Side-chain choices in a nanobody against a DUF2750 protein

The target was a bacterial DUF2750 domain-containing protein: MNPKQIEAVLKLSGHDRYRHFLKVVADKESAWGLYEDGWALAADDDGNPVFPLWPAKEYAALCAVGEWAGYEPSDIDVDELLEELLPSLMERGTRIGIFPSPSEKGVSPELDRFEQELRDELSQYE

The starting nanobody was: QVQLVESGGGLVQVGGSLRLSCVVSGSDFSTYSVGWYRQAPGKRREMVADIDRRGAPMYAGSVKGRFTISRDNAKKTSYLQMNNVKPEDTGVYYCRLAFGNDYWGQGTQVTVSS

A model of the two together, with the target as the first chain:
Amino acid sequence: MNPKQIEAVLKLSGHDRYRHFLKVVADKESAWGLYEDGWALAADDDGNPVFPLWPAKEYAALCAVGEWAGYEPSDIDVDELLEELLPSLMERGTRIGIFPSPSEKGVSPELDRFEQELRDELSQYE
Amino acid sequence: QVQLVESGGGLVQVGGSLRLSCVVSGSDFSTYSVGWYRQAPGKRREMVADIDRRGAPMYAGSVKGRFTISRDNAKKTSYLQMNNVKPEDTGVYYCRLAFGNDYWGQGTQVTVSS
Repeated sequence: MNPKQIEAVLKLSGHDRYRHFLKVVADKESAWGLYEDGWALAADDDGNPVFPLWPAKEYAALCAVGEWAGYEPSDIDVDELLEELLPSLMERGTRIGIFPSPSEKGVSPELDRFEQELRDELSQYE
Repeated sequence: QVQLVESGGGLVQVGGSLRLSCVVSGSDFSTYSVGWYRQAPGKRREMVADIDRRGAPMYAGSVKGRFTISRDNAKKTSYLQMNNVKPEDTGVYYCRLAFGNDYWGQGTQVTVSS
């Protein structure tokens, strides 16, 4: 991706970044997290754990700063996301954080709603 | 009855190491994820690390590269290895089991001194 495109996408609202995430992940069939001997977690304002996800490697890499310095982007294919990661987060009581940026927190829908919206987006490619 | 007992807390010097244990009874431990949380006086409880039933760990950024979570299903025990501790690591450490229900231990105090 070119730097101007990345800059434009990062200026989108949280809602528009969330919709962008759904479209890109359904198209590419991969999402991205940050990994170094374990997955990186954020926290919400109440201290609840939040698993961050990005639609592309480049966006995840931009967030690998501060306490997350040294993490590497690691891909999660959409089947792994739906069949393994989301059930695991549900079991842990961990929220999902969609498309955080260096300056903004990600959008945190309920896991059931997120799963349904992603499956709906995927069905457009049948 | 599900019970969780933390141990291994105490006084540790800055830069030192400490290993916490969480022993679980009254459950099929192997089917649960295990989390470690901490709470300093006047602050909210925060997650430190979590490990699912398959052994996949997750960490808060504040402990990256310093803490390691593990589990031993045969002993129904989770461990939190704390290395290179800092004053900000001071607090009561709790283990948590989650699978439909939330189960918490009573906590173990960790105090980091200079």

The site had two main parts. On a target helix, Arg92 formed salt bridges with the nanobody's Asp50 and Asp52, with target Ser88 and Glu91 offering further polar contacts. On a target strand, Trp39 and Leu41 paired with the backbone of CDR2. Nanobody Met58 linked the two, lying against target Leu41, Phe51, Leu89 and Arg92.

All structures and binding effects described here were predicted by computation, not measured. Numbering runs sequentially along each chain, and residues belong to the nanobody unless marked as the target's.

The first mutant combined D50N and Y59E in CDR2. Asp50 had paired with target Arg92, while Tyr59 had rested on target Gly38 and made backbone hydrogen bonds to the strand. The predicted effect on binding was strongly negative. No reliable pose emerged, so the cause was uncertain, although a charge pair and an aromatic ring had both been removed.

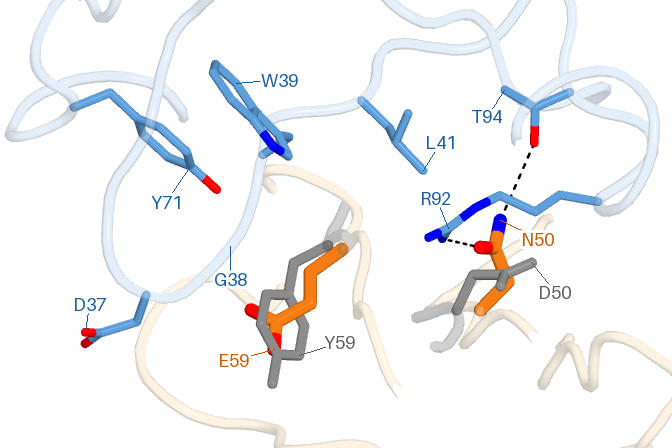
Y59E and D50N, with old side chains gray and new ones orange, near blue target residues including Gly38, Trp39 and Arg92. In every panel, a dashed line is a polar contact in that particular model; the text goes by what most predictions agree on, which may be fewer bonds.

P57K replaced a CDR2 proline whose backbone bonded to target Trp39. Relative to the current lead, still the starting design, it strengthened the modelled association and was carried forward. Lys57 kept the backbone bond. Elsewhere, Arg54 gained a salt bridge to target Glu84, and framework Arg44 lost its bond to target Asp45. A positive charge may have suited this acidic surface.

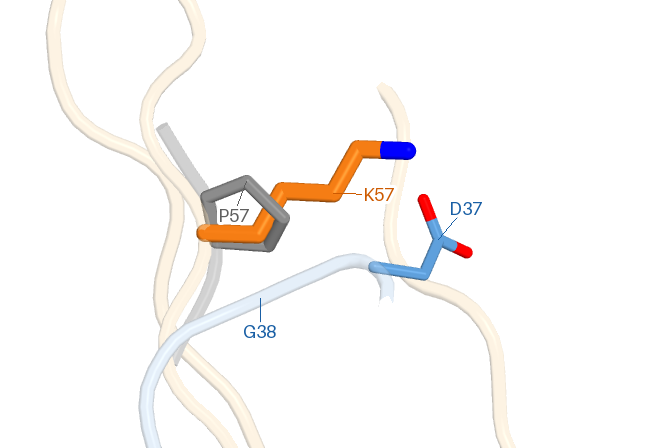
P57K beside target Asp37 and Gly38.

A56T and F99G came next. Ala56 in CDR2 had bonded through its backbone to target Arg92, and Phe99 in CDR3 had leaned on target Glu91. The mutant's computed affinity was higher, and it became the current lead. Thr56 preserved the bond, while Gly99 only grazed the glutamate. These contacts did not explain the gain.

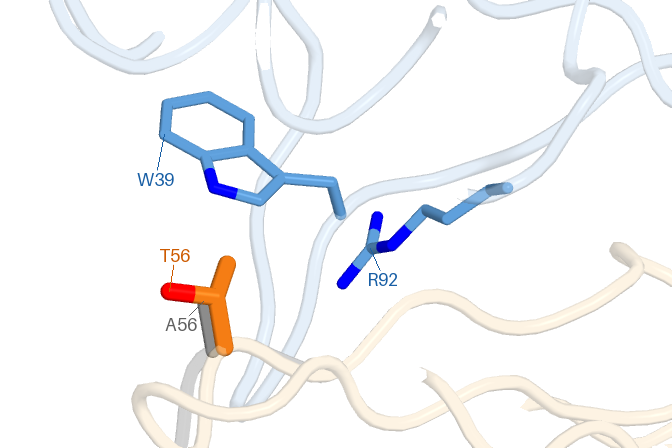
A56T with target Trp39 and Arg92.

D52L and Y59F altered the CDR2 aspartate that held target Ser88 and Arg92, and the tyrosine over target Gly38. For predicted binding, the pair was highly detrimental. Phe59 kept the strand contacts and Lys57 reached target Asp37, but Leu52 merely lay against the serine, and Thr56 and Met58 lost contacts with target Arg92. Removing the salt bridge probably loosened the arrangement around that arginine.

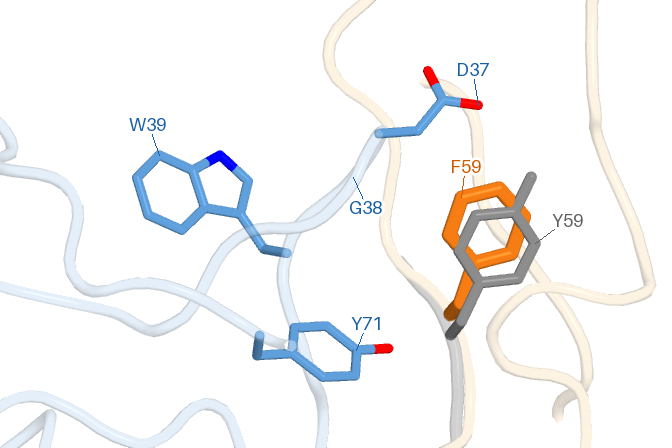
Y59F among target Asp37, Gly38, Trp39 and Tyr71.

Y59F was then paired with S33G, at a CDR1 serine that now only brushed target Arg92. The computed effect on binding was negative. Gly33 had no stable contact, Phe59 behaved like the tyrosine, and Met58 gained contact with target Trp39. Either a more flexible CDR1 or the missing tyrosine hydroxyl could have been responsible.

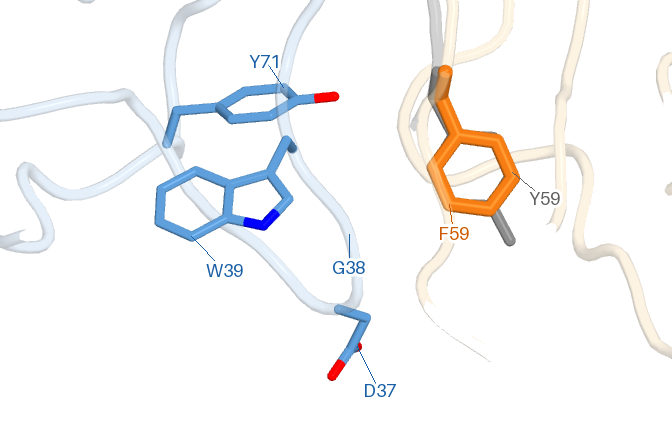
Y59F near target Gly38, Trp39 and Tyr71.

S33Q and K57Y changed the same serine and the lysine paired with target Trp39. Relative to the current lead, they greatly weakened the predicted association. Gln33 hydrogen-bonded to target Ser88, Glu91 and Arg92, and Tyr57 kept the backbone pairing. However, Asp52 lost its bond to target Ser88, and framework Lys64 left target Gly70. The added bonds perhaps could not offset displaced neighbours or the lost positive charge.

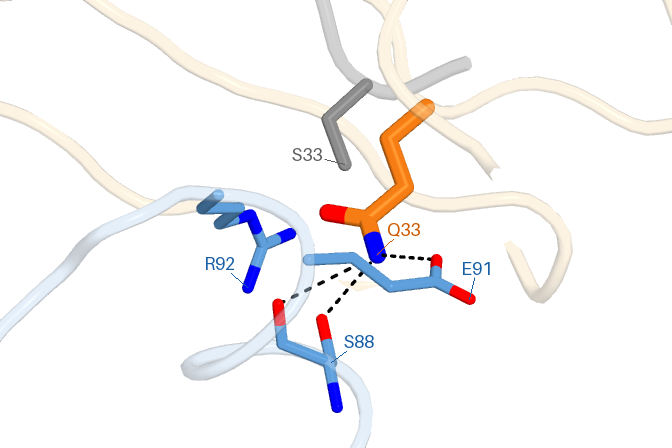
S33Q with target Ser88, Glu91 and Arg92.

D50W and Y59I replaced one acidic partner of target Arg92 and the ring on target Gly38. The expected affinity was far lower than that of the current lead. The nanobody could not be placed with confidence. Plausibly, a bulky neutral side chain was a poor substitute for aspartate, though the isoleucine may also have contributed.

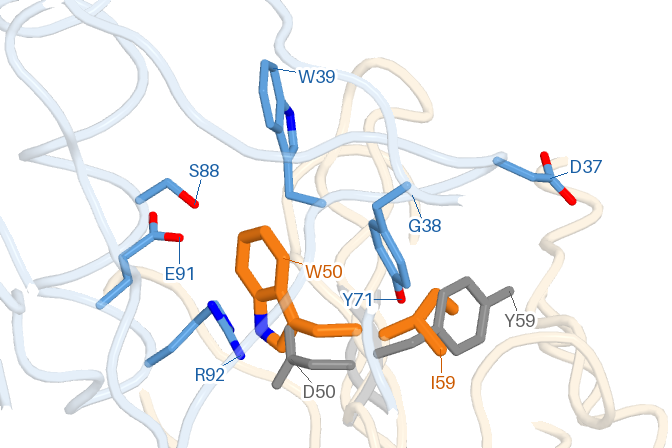
Y59I and D50W with target residues including Gly38, Trp39 and Arg92.

S33N and R54K changed two light contacts, Ser33 with target Arg92 and, in CDR2, Arg54 with target Glu84. For modelled binding, the pair was beneficial, and both mutations were kept. Asn33 hydrogen-bonded to target Glu91 and lay against target Arg92, while Lys54 stayed peripheral and Asp52 lost its bond to target Ser88. The short amide may have fitted the helix well, but its contribution was not isolated.

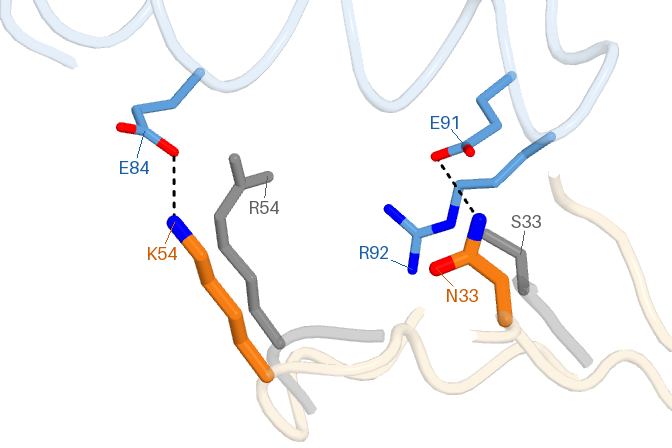
S33N and R54K with target Glu84, Glu91 and Arg92.

N33K and D52A then replaced that asparagine and the aspartate beside it on target Arg92. The predicted effect on binding was severely negative, and no dependable complex was obtained. Removing an acid while adding a positive charge near the arginine probably made the electrostatics unfavorable.

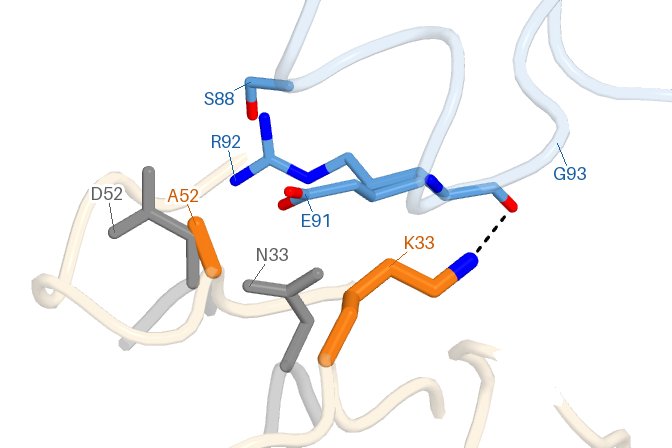
N33K and D52A near target Ser88, Glu91, Arg92 and Gly93.

I51E in CDR2 and G99Y in CDR3 changed residues that scarcely reached target Arg92 and Glu91, respectively. They left the computed association about the same, so the current lead stayed. Glu51 remained marginal, Tyr99 settled against target Glu91, and Asp52 regained its bond to target Ser88. The changes apparently mattered little or offset each other.

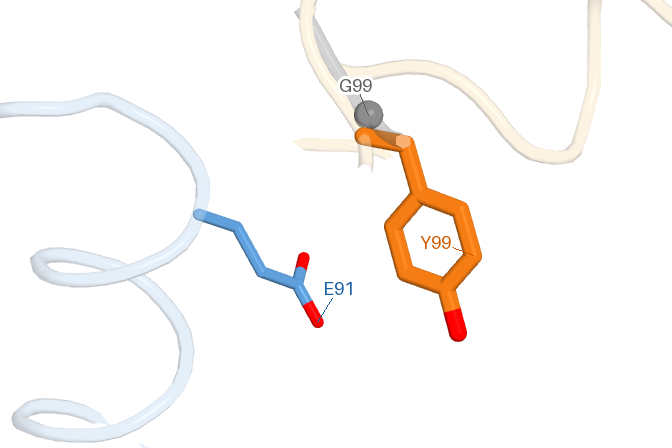
G99Y beside target Glu91.

D50E and Y59L lengthened an acid paired with target Arg92 and replaced the ring over target Gly38. The mutant's predicted affinity was much lower. Glu50 kept the salt bridge and Leu59 the strand contacts, but Thr56 lost its backbone bond to the arginine. Charge alone seemed insufficient: the length of the acid, the aromatic ring, or both probably mattered.

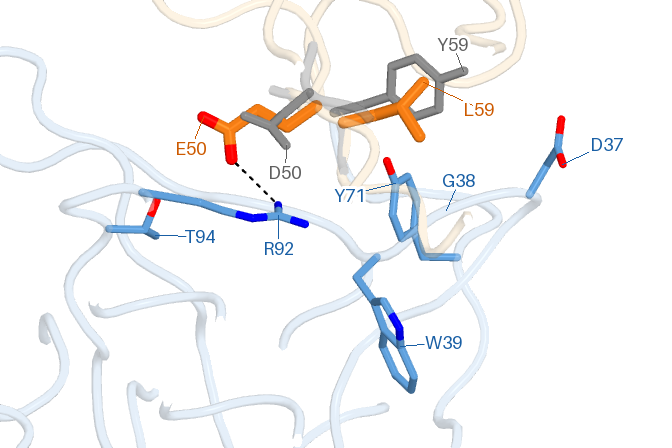
Y59L and D50E with target residues including Gly38, Trp39 and Arg92.

D52L returned with Y59V, again changing partners of target Arg92 and Gly38. For computed binding, this combination was very detrimental. There was no trustworthy pose to inspect, but the result matched the earlier large losses when position 52 lacked its charge or position 59 its ring.

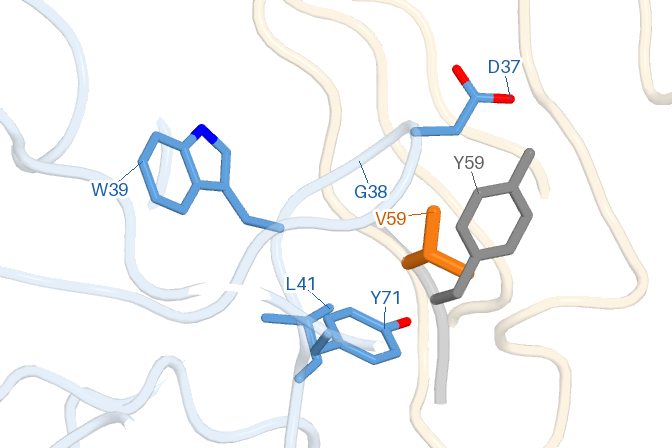
Y59V near target Gly38, Trp39, Leu41 and Tyr71.

R53Y and Y59W replaced the CDR2 arginine salt-bridged to target Glu91 and enlarged the ring on target Gly38. The modelled effect on binding was negative. Trp59 kept the strand contacts, and both it and Lys57 gained bonds to target Asp37. Tyr53, however, hardly reached target Glu91, and Asn33 lost its bond there. Losses at the helix may have outweighed gains near the strand.

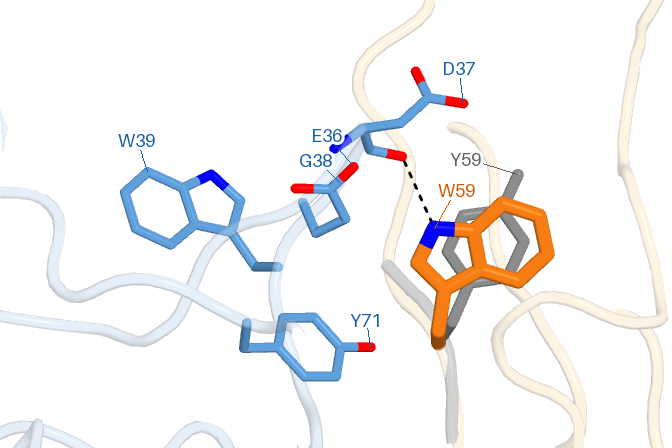
Y59W with target Glu36, Asp37, Gly38, Trp39 and Tyr71.

R53K and G99R changed the same arginine and the glycine that skimmed target Glu91. Relative to the current lead, they strengthened the predicted association, and both were retained. Lys53 kept the salt bridge, and although Arg99 made little contact, Gly100 gained a backbone bond to target Glu91. Asp52 bonded to target Ser88 again, and framework Met47 met target Leu41. The benefit may have come from better seating of the loops.

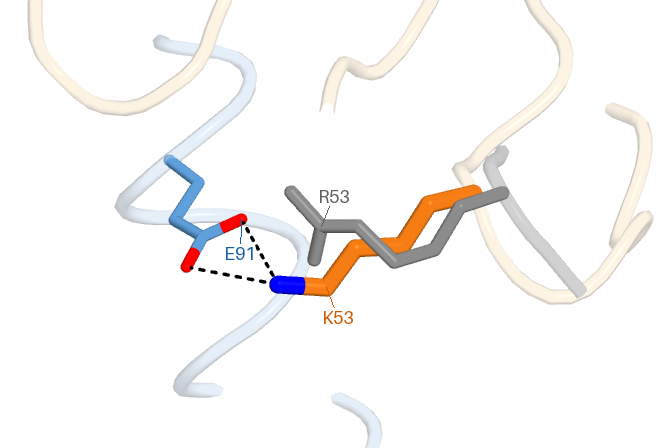
R53K beside target Glu91.

T56I and R96S both concerned target Arg92, which bonded to the backbone of Thr56 and accepted a bond on its own backbone from Arg96 in CDR3. For expected binding, the pair was detrimental. Ile56 kept its bond, whereas Ser96 had no lasting contact. Serine was probably too short, although a cost from isoleucine could not be excluded.

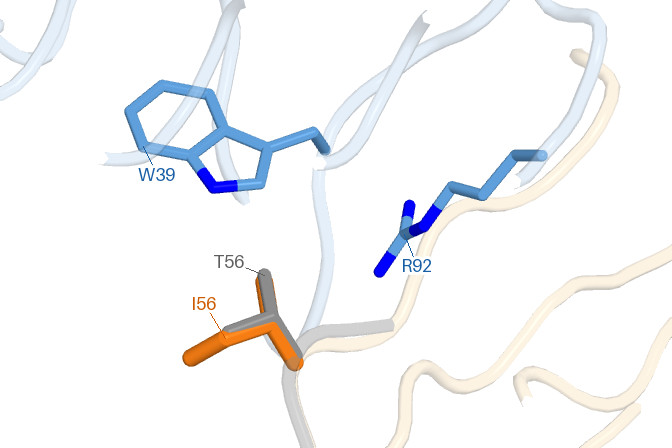
T56I with target Trp39 and Arg92.

A98P changed a CDR3 alanine in slight contact with target Glu91 and Arg92. Its predicted effect on binding was strongly negative. Pro98 pressed against the arginine, but the backbone bond from Gly100 to target Glu91 disappeared. Proline restricts backbone geometry and likely reshaped the loop.

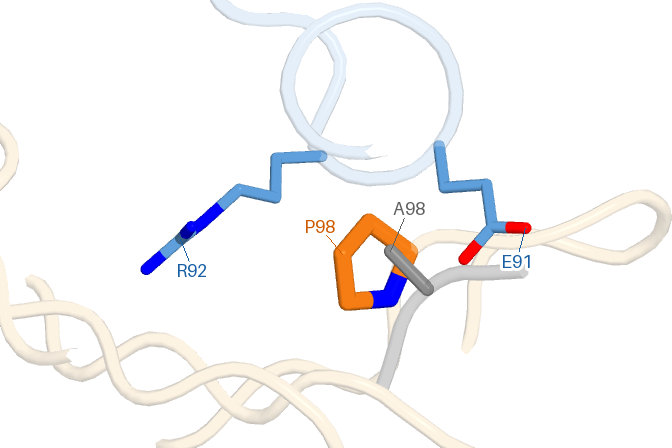
A98P with target Glu91 and Arg92.

D52E and A98N lengthened the acid that held target Ser88 and Arg92 and replaced the same alanine. The mutant's computed affinity was lower than that of the current lead. Glu52 kept the aspartate's contacts, and Asn98 bonded to the backbone of target Glu91, but Thr56 and Gly100 lost their backbone bonds to the helix. Either larger side chain could have shifted the loops.

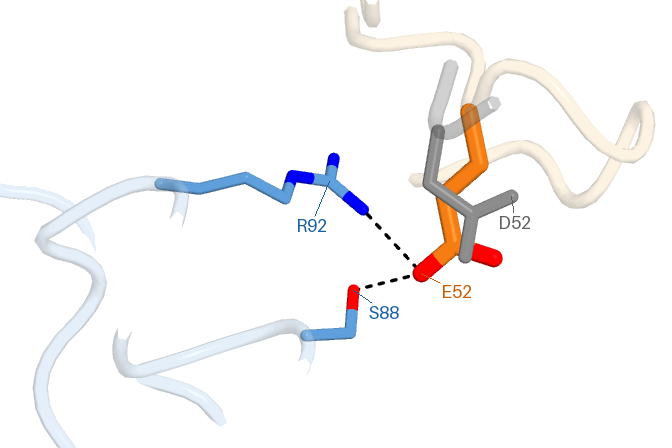
D52E with target Ser88 and Arg92.

The best design overall carried S33N, R53K, R54K, A56T, P57K and F99R, the last by way of glycine. It had a confidently modelled interface and was predicted to bind far better than the start.

Its sequence was: QVQLVESGGGLVQVGGSLRLSCVVSGSDFSTYNVGWYRQAPGKRREMVADIDKKGTKMYAGSVKGRFTISRDNAKKTSYLQMNNVKPEDTGVYYCRLARGNDYWGQGTQVTVSS

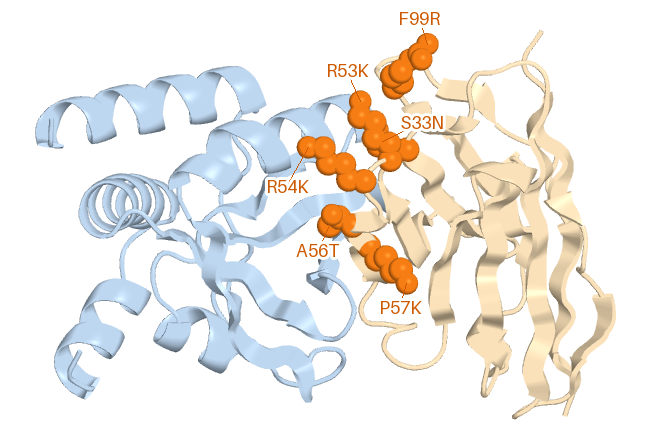
The final complex, with the target pale blue, the nanobody pale orange and side chains differing from the start as orange spheres.

At the helix, the predictions favored short acids at positions 50 and 52 for target Arg92, supported by Arg96 and the backbone of Thr56. Target Glu91 was best served by a positive side chain at 53, asparagine at 33, and a small alanine at 98 that left Gly100 able to bond. Toward the strand, the favored design had lysine at 57 and tyrosine at 59, with hydrophobic packing from Met47 and Met58, which were never varied.

The predictions argued against neutralizing or lengthening either aspartate, placing proline at 98, or replacing Tyr59, although only the proline was tested alone. They generally favored preserving the network around target Glu91 and Arg92 over adding contacts at its expense.